# Side-chain swaps in a nanobody against a NifU family protein

The target was a NifU family protein from Actinomycetes, possibly a single domain of it: MSEHEAEINEVVGAMNELVARDGGKVSVLGYEEAAARLQLDYDTGRNAECETCLITPDTLRDFVKEGLRSRGVAVADVVVHPS

The starting nanobody, numbered sequentially like the target, was: QVQLQESGGGLVQAGGSLRLSCAASGNTISIVDTGWYRQAPGKERELVASIAMHGRPEYADSVKGRFTISRDNAKNTVYLQMNSLKPEDTAVYYCAAIDVFKSKELDMREENINYWGQGTQVTVSS

All structures and binding changes here are computed predictions, not experimental observations.

## 1. H54R/L106E

With H54R/L106E, the binder was predicted to bind far less tightly than the starting design, which remained the current lead. Binder His54, in CDR2, had rested against the target's loop residues Cys53 and Leu54. Binder Leu106, in CDR3, had packed against the target's helical Glu17, Leu18 and Arg21, with a backbone hydrogen bond to Arg21. The mutant could not be placed reliably, but both swaps plausibly put charge where close packing was needed.

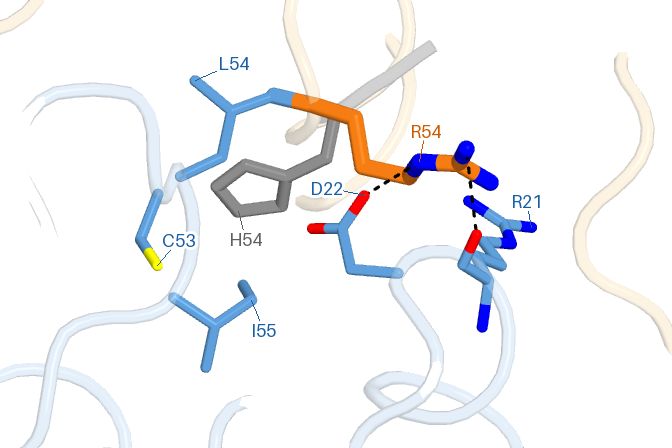
H54R near target Asp22, Cys53 and Leu54, with the old side chain gray, the new one orange and target residues blue. Only one of the repeated predictions is pictured each time, with dashes for its possible hydrogen bonds; a bond that most other predictions lack is treated as absent in the text.

## 2. S30M/L106E

S30M/L106E seemed to hurt predicted binding and was dropped. Binder Ser30, in CDR1, had only grazed target Phe63, and the mutant's position was uncertain. Glutamate at binder position 106 may have been repelled by target Glu17 and made a poor partner for Leu18, although Met30 could also have contributed.

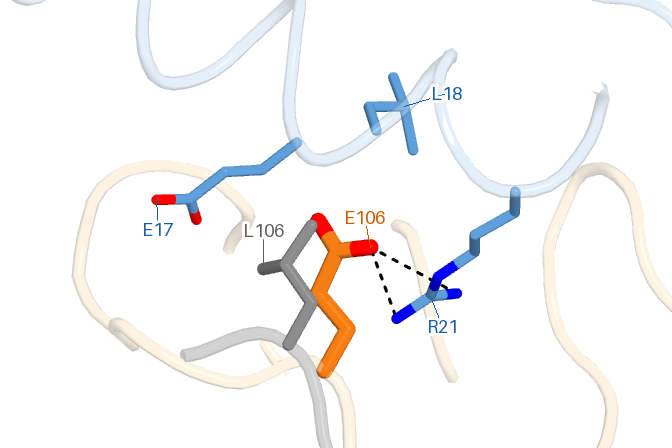
L106E beside target Glu17, Leu18 and Arg21.

## 3. V32W

The V32W swap in CDR1 sharply decreased predicted affinity and was discarded. Binder Val32 had packed against target Leu18, and no dependable arrangement emerged with tryptophan. This lone swap suggested that the space suited a compact hydrophobic group and could not hold a bulky indole.

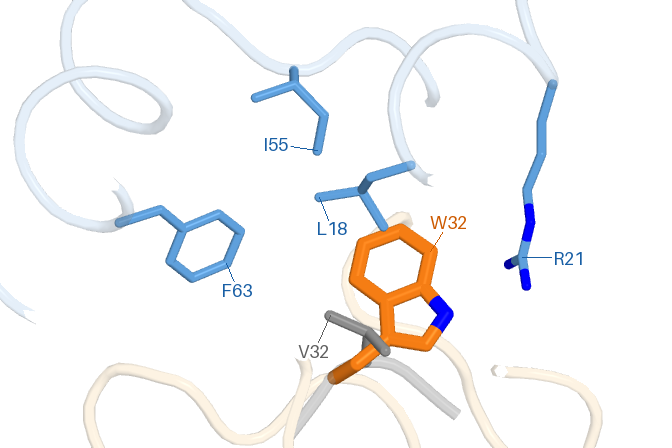
V32W among target Leu18, Arg21, Ile55 and Phe63.

## 4. I29V/F101I

Mutant I29V/F101I came out about level in predicted affinity and was not adopted. In CDR1, Ile29 had lain against target Asp62 and Glu66, whereas valine just brushed Phe63. In CDR3, Phe101 had bridged two target helices, touching Val11, Ala14, Met15, Phe63 and Gly67. Isoleucine instead met Glu66 and made a backbone hydrogen bond to Arg71.

The binder shifted, losing the hydrogen bonds from its Asn27 and Leu106 and the packing of its Met53. New contacts may have compensated: binder His54 hydrogen-bonded to target Asp22, while binder Val100 and Lys104 reached target Phe63 and Glu10, respectively.

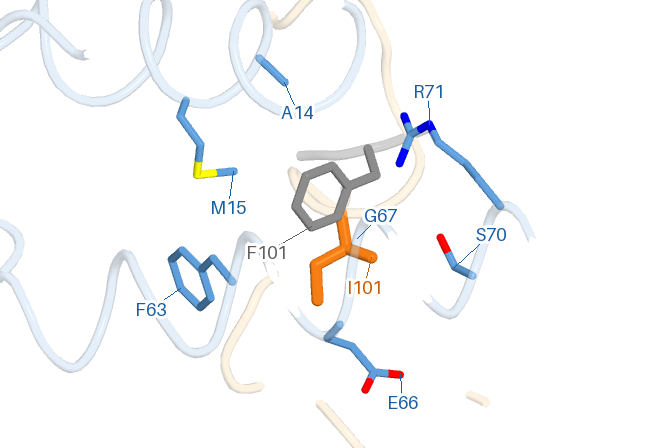
F101I with target Ala14, Met15, Phe63, Glu66, Gly67 and Arg71.

## 5. I29A/L106I

The verdict on I29A/L106I was essentially unchanged predicted binding, so the current lead stayed. Binder Ala29 gave up the packing on target Asp62 and Glu66 and only skimmed Phe63. Binder Ile106 preserved all of leucine's contacts, as might be expected of a similarly sized hydrophobic residue. Bulk at position 29 appeared dispensable.

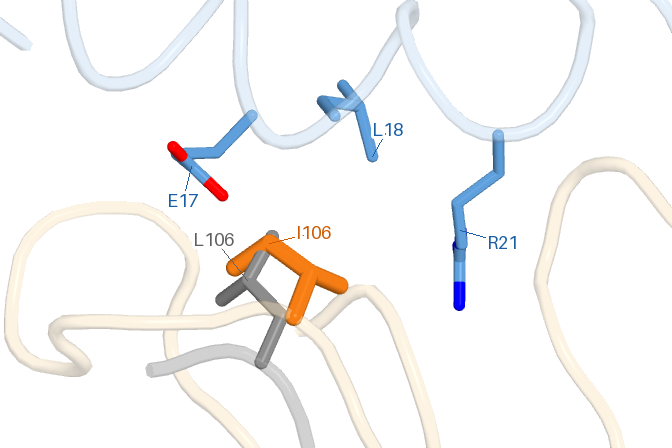
L106I against target Glu17, Leu18 and Arg21.

## 6. N27Q/F101M

The N27Q/F101M mutant was predicted to associate less readily than the current lead and was set aside. Binder Asn27, in CDR1, had hydrogen-bonded to target Glu66, and Phe101 had lain between the target helices. No trustworthy complex emerged. A longer amide might have misplaced the bond, or flexible methionine might have filled the ring's space poorly.

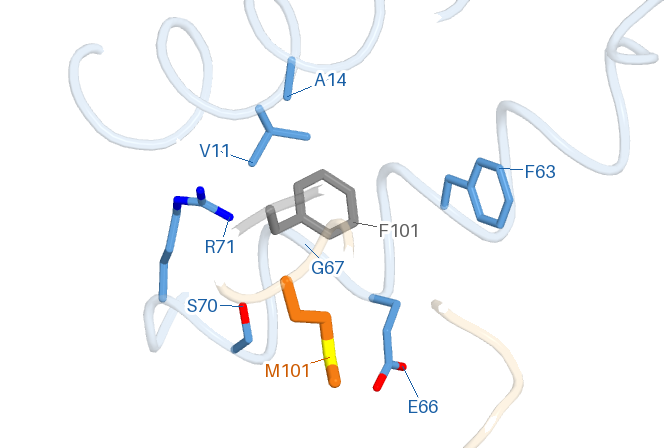
F101M near target Val11, Ala14, Phe63 and Gly67.

## 7. H54Y/V100Y

With H54Y/V100Y, modelled binding was much weaker, and neither swap was kept. Binder Val100, in CDR3, had sat against target Ala14 and Met15, and binder His54 against the target loop. The mutant's placement was unresolved, but tyrosine's larger ring could have crowded either site.

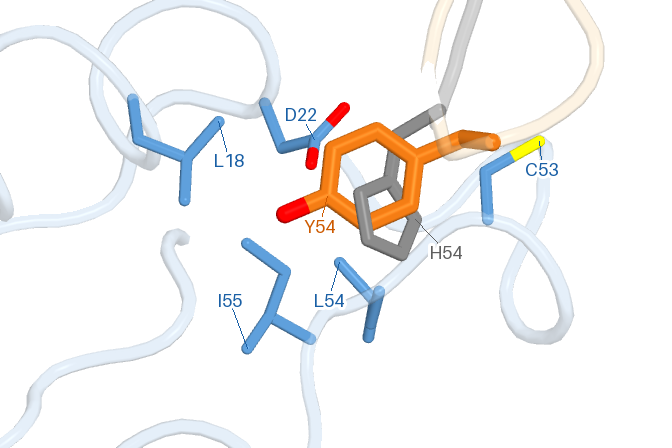
H54Y, laid onto the earlier design's pose, near target Asp22, Cys53, Leu54 and Ile55.

## 8. L106A

L106A appeared to harm predicted binding and was rejected. Alanine removed most of the binder side chain that had covered target Glu17, Leu18 and Arg21, and the mutant had no well-defined position. Since only this residue changed, the result pointed to a need for nonpolar bulk here.

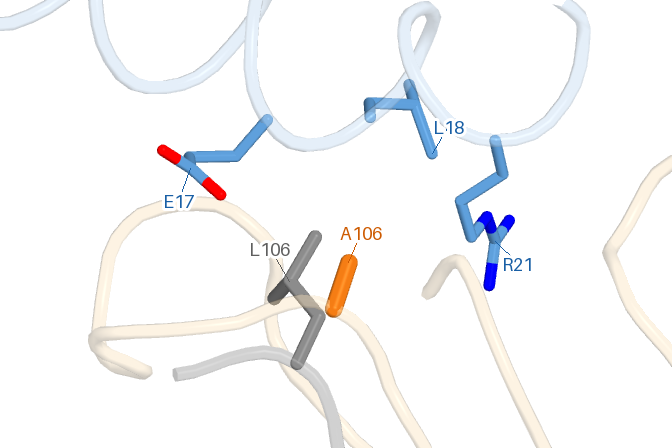
L106A facing target Glu17, Leu18 and Arg21.

## 9. A52D/M53I

The CDR2 swaps A52D/M53I increased predicted affinity, and this mutant became the current lead. Binder Asp52, like the alanine before it, made only glancing contact with target Arg21. Binder Ile53 kept methionine's packing on target Phe63 and added Ile55, while binder His54 gained a hydrogen bond to target Asp22. The branched side chain may have fitted this hydrophobic patch more snugly, and aspartate may have complemented the arginine's charge, but neither swap was tested alone.

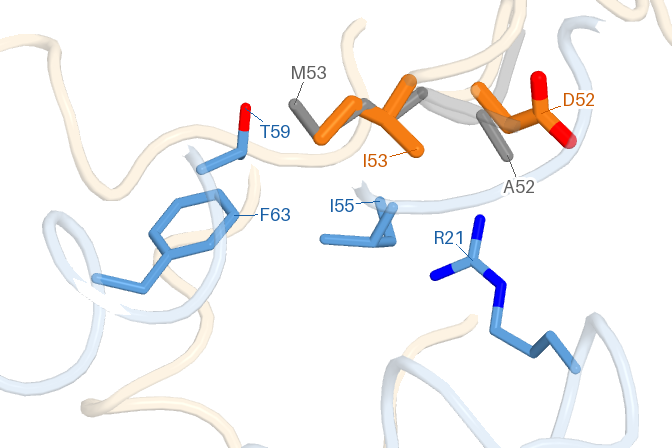
M53I and A52D with target Arg21, Ile55, Thr59 and Phe63.

## 10. D33N/I53L

Mutant D33N/I53L showed a large loss of predicted affinity against the new lead and was dropped. Binder Asp33, in CDR1, had formed a salt bridge with target Arg21, which neutral asparagine could not reproduce. Leucine also moved the branch point of the side chain that had met target Ile55 and Phe63. With no reliable complex, either explanation remained possible.

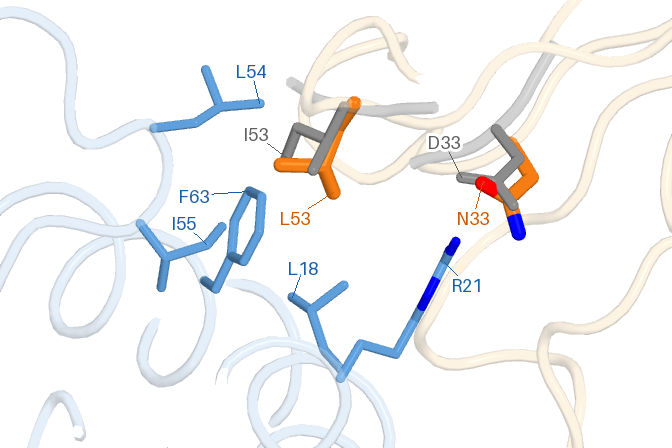
I53L and D33N near target Leu18, Arg21, Ile55 and Phe63.

## 11. N27Q/S30G

For N27Q/S30G the prediction was poorer binding, and the current lead stood. Binder Gln27 lost the hydrogen bond to target Glu66 and merely brushed Arg69, while Gly30 gave up serine's faint contacts. Binder Ile29 gained target Phe63, but binder Val32, Val100 and Phe101 lost target Phe63, Leu18 and Val11, respectively. A missing bond or a more flexible CDR1 may have loosened the wider interface.

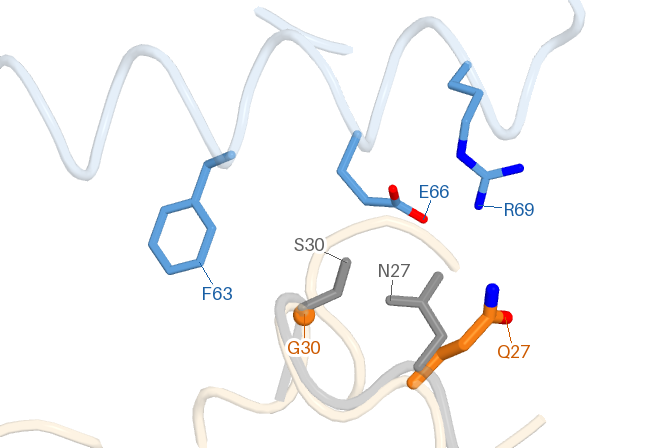
N27Q and S30G beside target Phe63, Glu66 and Arg69.

## 12. D33W/F101L

D33W/F101L was predicted to associate far less readily than the current lead and was discarded. Its orientation on the target was unclear. Tryptophan removed the binder's charge partner for target Arg21, and leucine offered less surface than phenylalanine between the helices. Isoleucine had been tolerated at 101 in a shifted complex, so losing the ring need not have been the main cause.

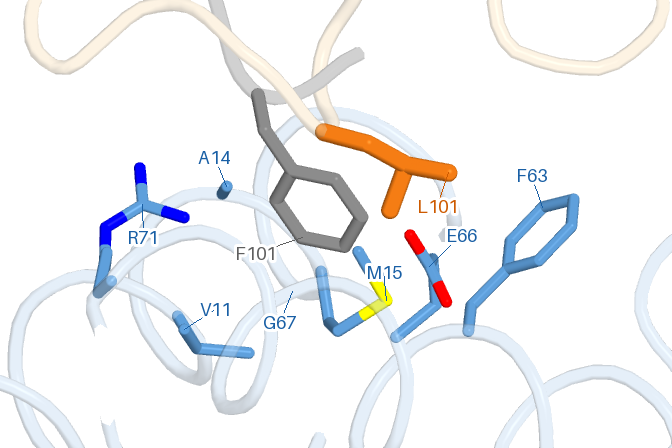
F101L among target Val11, Ala14, Met15, Phe63 and Gly67.

## 13. F101Q/L106F

With F101Q/L106F, the binder was expected to hold the target less tightly, and the pair was not kept. Binder Phe106 packed on target Glu17 and Leu18, as leucine did in the current lead. Binder Gln101 still touched target Gly67 and formed hydrogen bonds to Arg71 and the Phe63 backbone, but lost Val11, Ala14 and Met15. The polar contacts apparently did not repay the lost hydrophobic packing.

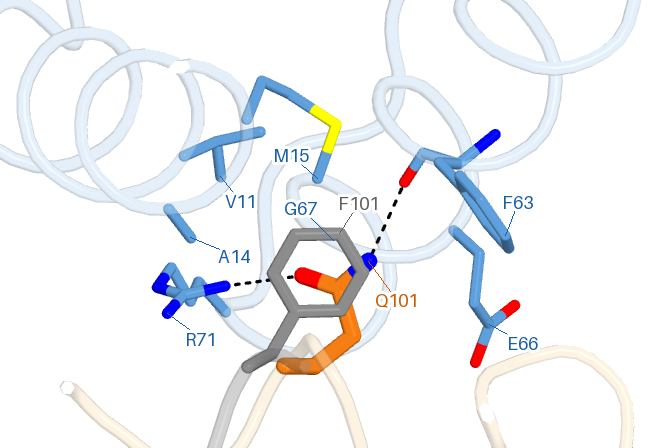
F101Q with target Val11, Ala14, Met15, Phe63, Gly67 and Arg71.

## 14. S30K/F101V

S30K/F101V seemed very damaging to predicted binding and was rejected. Binder Ser30 had lightly touched target Phe63 and Glu66, and the mutant could not be positioned with confidence. Valine was probably too short to span the helices as binder Phe101 had, though lysine's effect could not be separated.

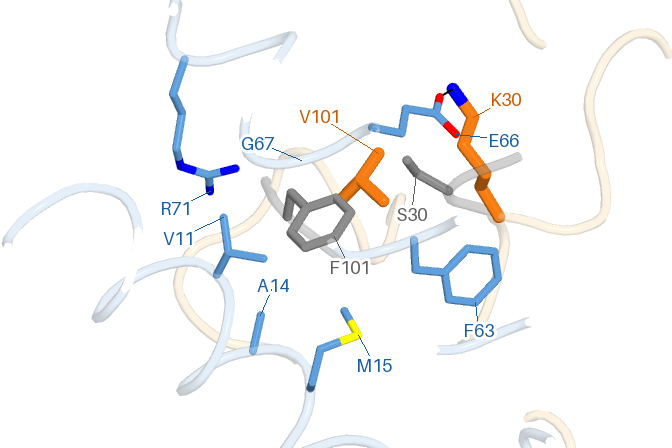
F101V and S30K near target Val11, Met15, Phe63 and Glu66.

## 15. I53A/R56F

The I53A/R56F swaps greatly reduced predicted affinity, leaving the current lead in place. Binder Ala53 lost target Phe63 and only skimmed Leu18, Cys53 and Ile55. In CDR2, Arg56 had grazed target Asn47 and Cys53, whereas phenylalanine lay against Arg21. Binder Leu106 also lost target Glu17. An underfilled hydrophobic patch was a likely cost, as was removing a positive charge near an acidic target.

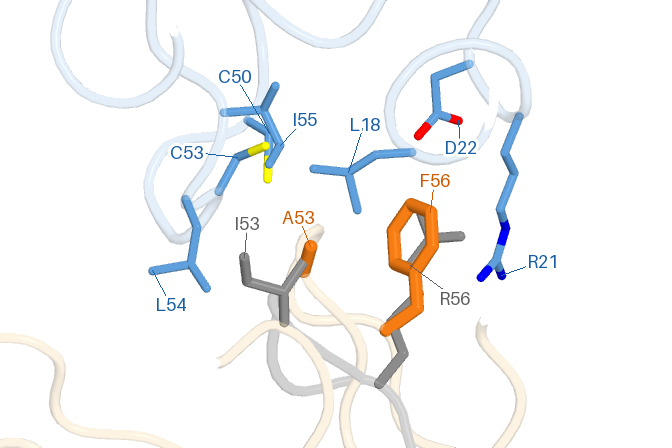
I53A and R56F with target Leu18, Arg21, Asp22, Cys53 and Ile55.

## 16. D33Q/V100I

Mutant D33Q/V100I suffered a steep fall in predicted affinity and was dropped. Binder Ile100 kept valine's contacts with target Ala14, Met15 and Leu18, but Gln33 reduced the salt bridge with target Arg21 to a slight touch. Binder Ile29 gained target Phe63, while binder His54 and Leu106 lost packing on target Asp22 and Glu17, respectively. The missing charge pair was the likelier cause, though it was not isolated.

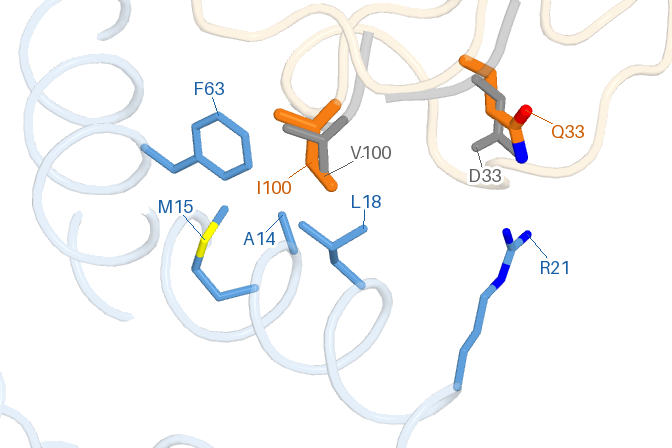
V100I and D33Q beside target Ala14, Met15, Leu18 and Arg21.

## 17. I29V/I53R

The outcome for I29V/I53R was much poorer predicted binding, with no credible placement, and the current lead was retained. Binder Ile29 had lain on target Asp62 and Glu66, but shortening it had been tolerated before. Suspicion therefore fell on binder Arg53, which brought a long, charged group to the nonpolar target residues Ile55 and Phe63.

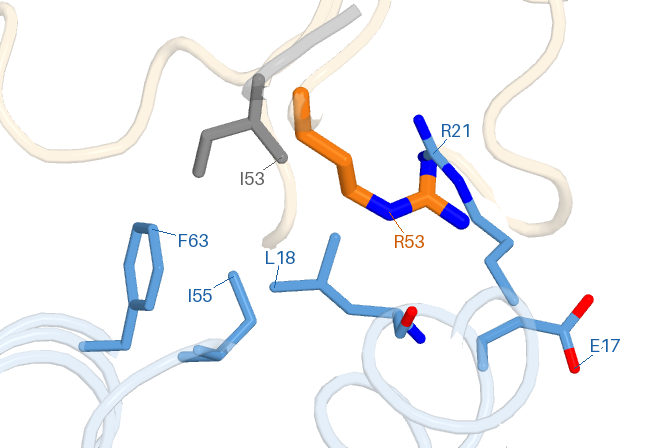
I53R, laid onto the earlier design's pose, near target Leu18, Arg21, Ile55 and Phe63.

## 18. I53G/H54L

I53G/H54L was predicted to associate much less readily than the current lead and was discarded. Binder His54 had hydrogen-bonded to target Asp22 and the backbone of target Cys53 while packing along the loop. Leucine's side chain could make neither bond, and glycine left nothing to cover target Ile55 and Phe63. The complex was ill defined, but both losses plausibly mattered.

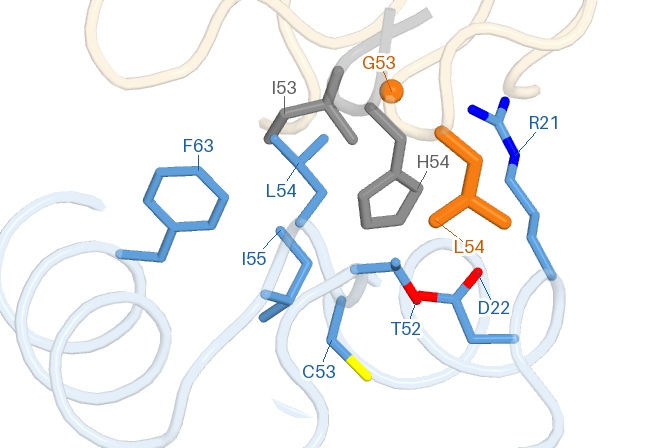
H54L and I53G with target Asp22, Cys53, Leu54, Ile55 and Phe63.

## 19. E105K

With E105K, the binder was predicted to bind more tightly, and this mutant became the current lead. Binder Glu105, in CDR3, had made no lasting contact with the target, and lysine only just reached target Glu17. So slight a contact explained little, but the charge reversal may have turned repulsion from the acidic helix into attraction.

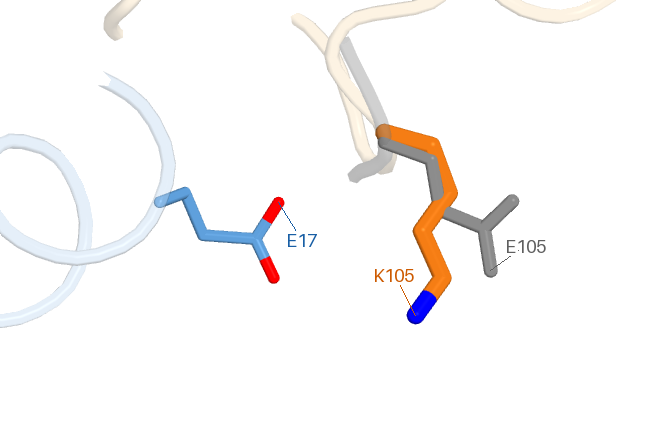
E105K near target Glu17.

## The resulting design

The best design overall carried A52D/M53I/E105K and was predicted to bind far better than the start, with moderate confidence in its modelled interface.

Its sequence was: QVQLQESGGGLVQAGGSLRLSCAASGNTISIVDTGWYRQAPGKERELVASIDIHGRPEYADSVKGRFTISRDNAKNTVYLQMNSLKPEDTAVYYCAAIDVFKSKKLDMREENINYWGQGTQVTVSS

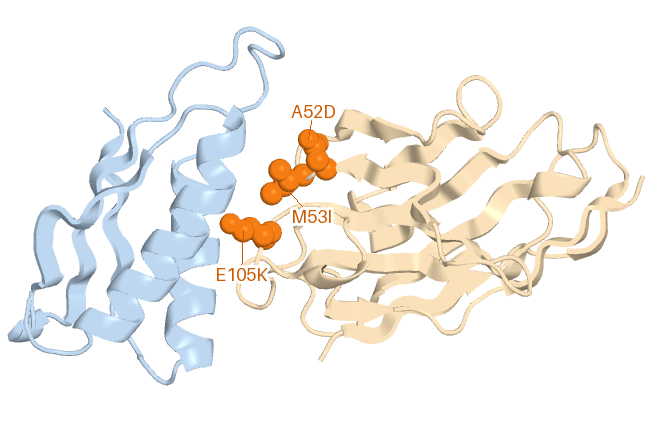
The whole final complex, with the target pale blue, the binder pale orange and side chains differing from the start as orange spheres.

## What the target wants from a binder

The predictions favored hydrophobic side chains of the right size. Binder Phe101 bridged the helices at target Val11, Ala14, Met15, Phe63 and Gly67, with Val100 alongside. Compact Val32 met target Leu18 and Phe63, and Ile53 covered target Ile55 and Phe63. Binder position 106 suited leucine or isoleucine against target Glu17 and Leu18, whereas position 29 tolerated smaller residues.

The favored polar residues each had a partner. Binder Asp33 paired with target Arg21, Asn27 with target Glu66, and His54 with target Asp22. In the final model, binder Arg56 also formed a salt bridge with target Asp22 and packed on target Cys50 and Cys53. Lysine was preferred to glutamate at binder position 105, near the acidic helix.

The predictions argued most directly against tryptophan at binder position 32 and alanine at 106. Paired swaps gave less certain grounds for avoiding a neutral residue at 33, a replacement for His54, a tiny or charged residue at 53, glutamate at 106, or a short or polar residue at 101.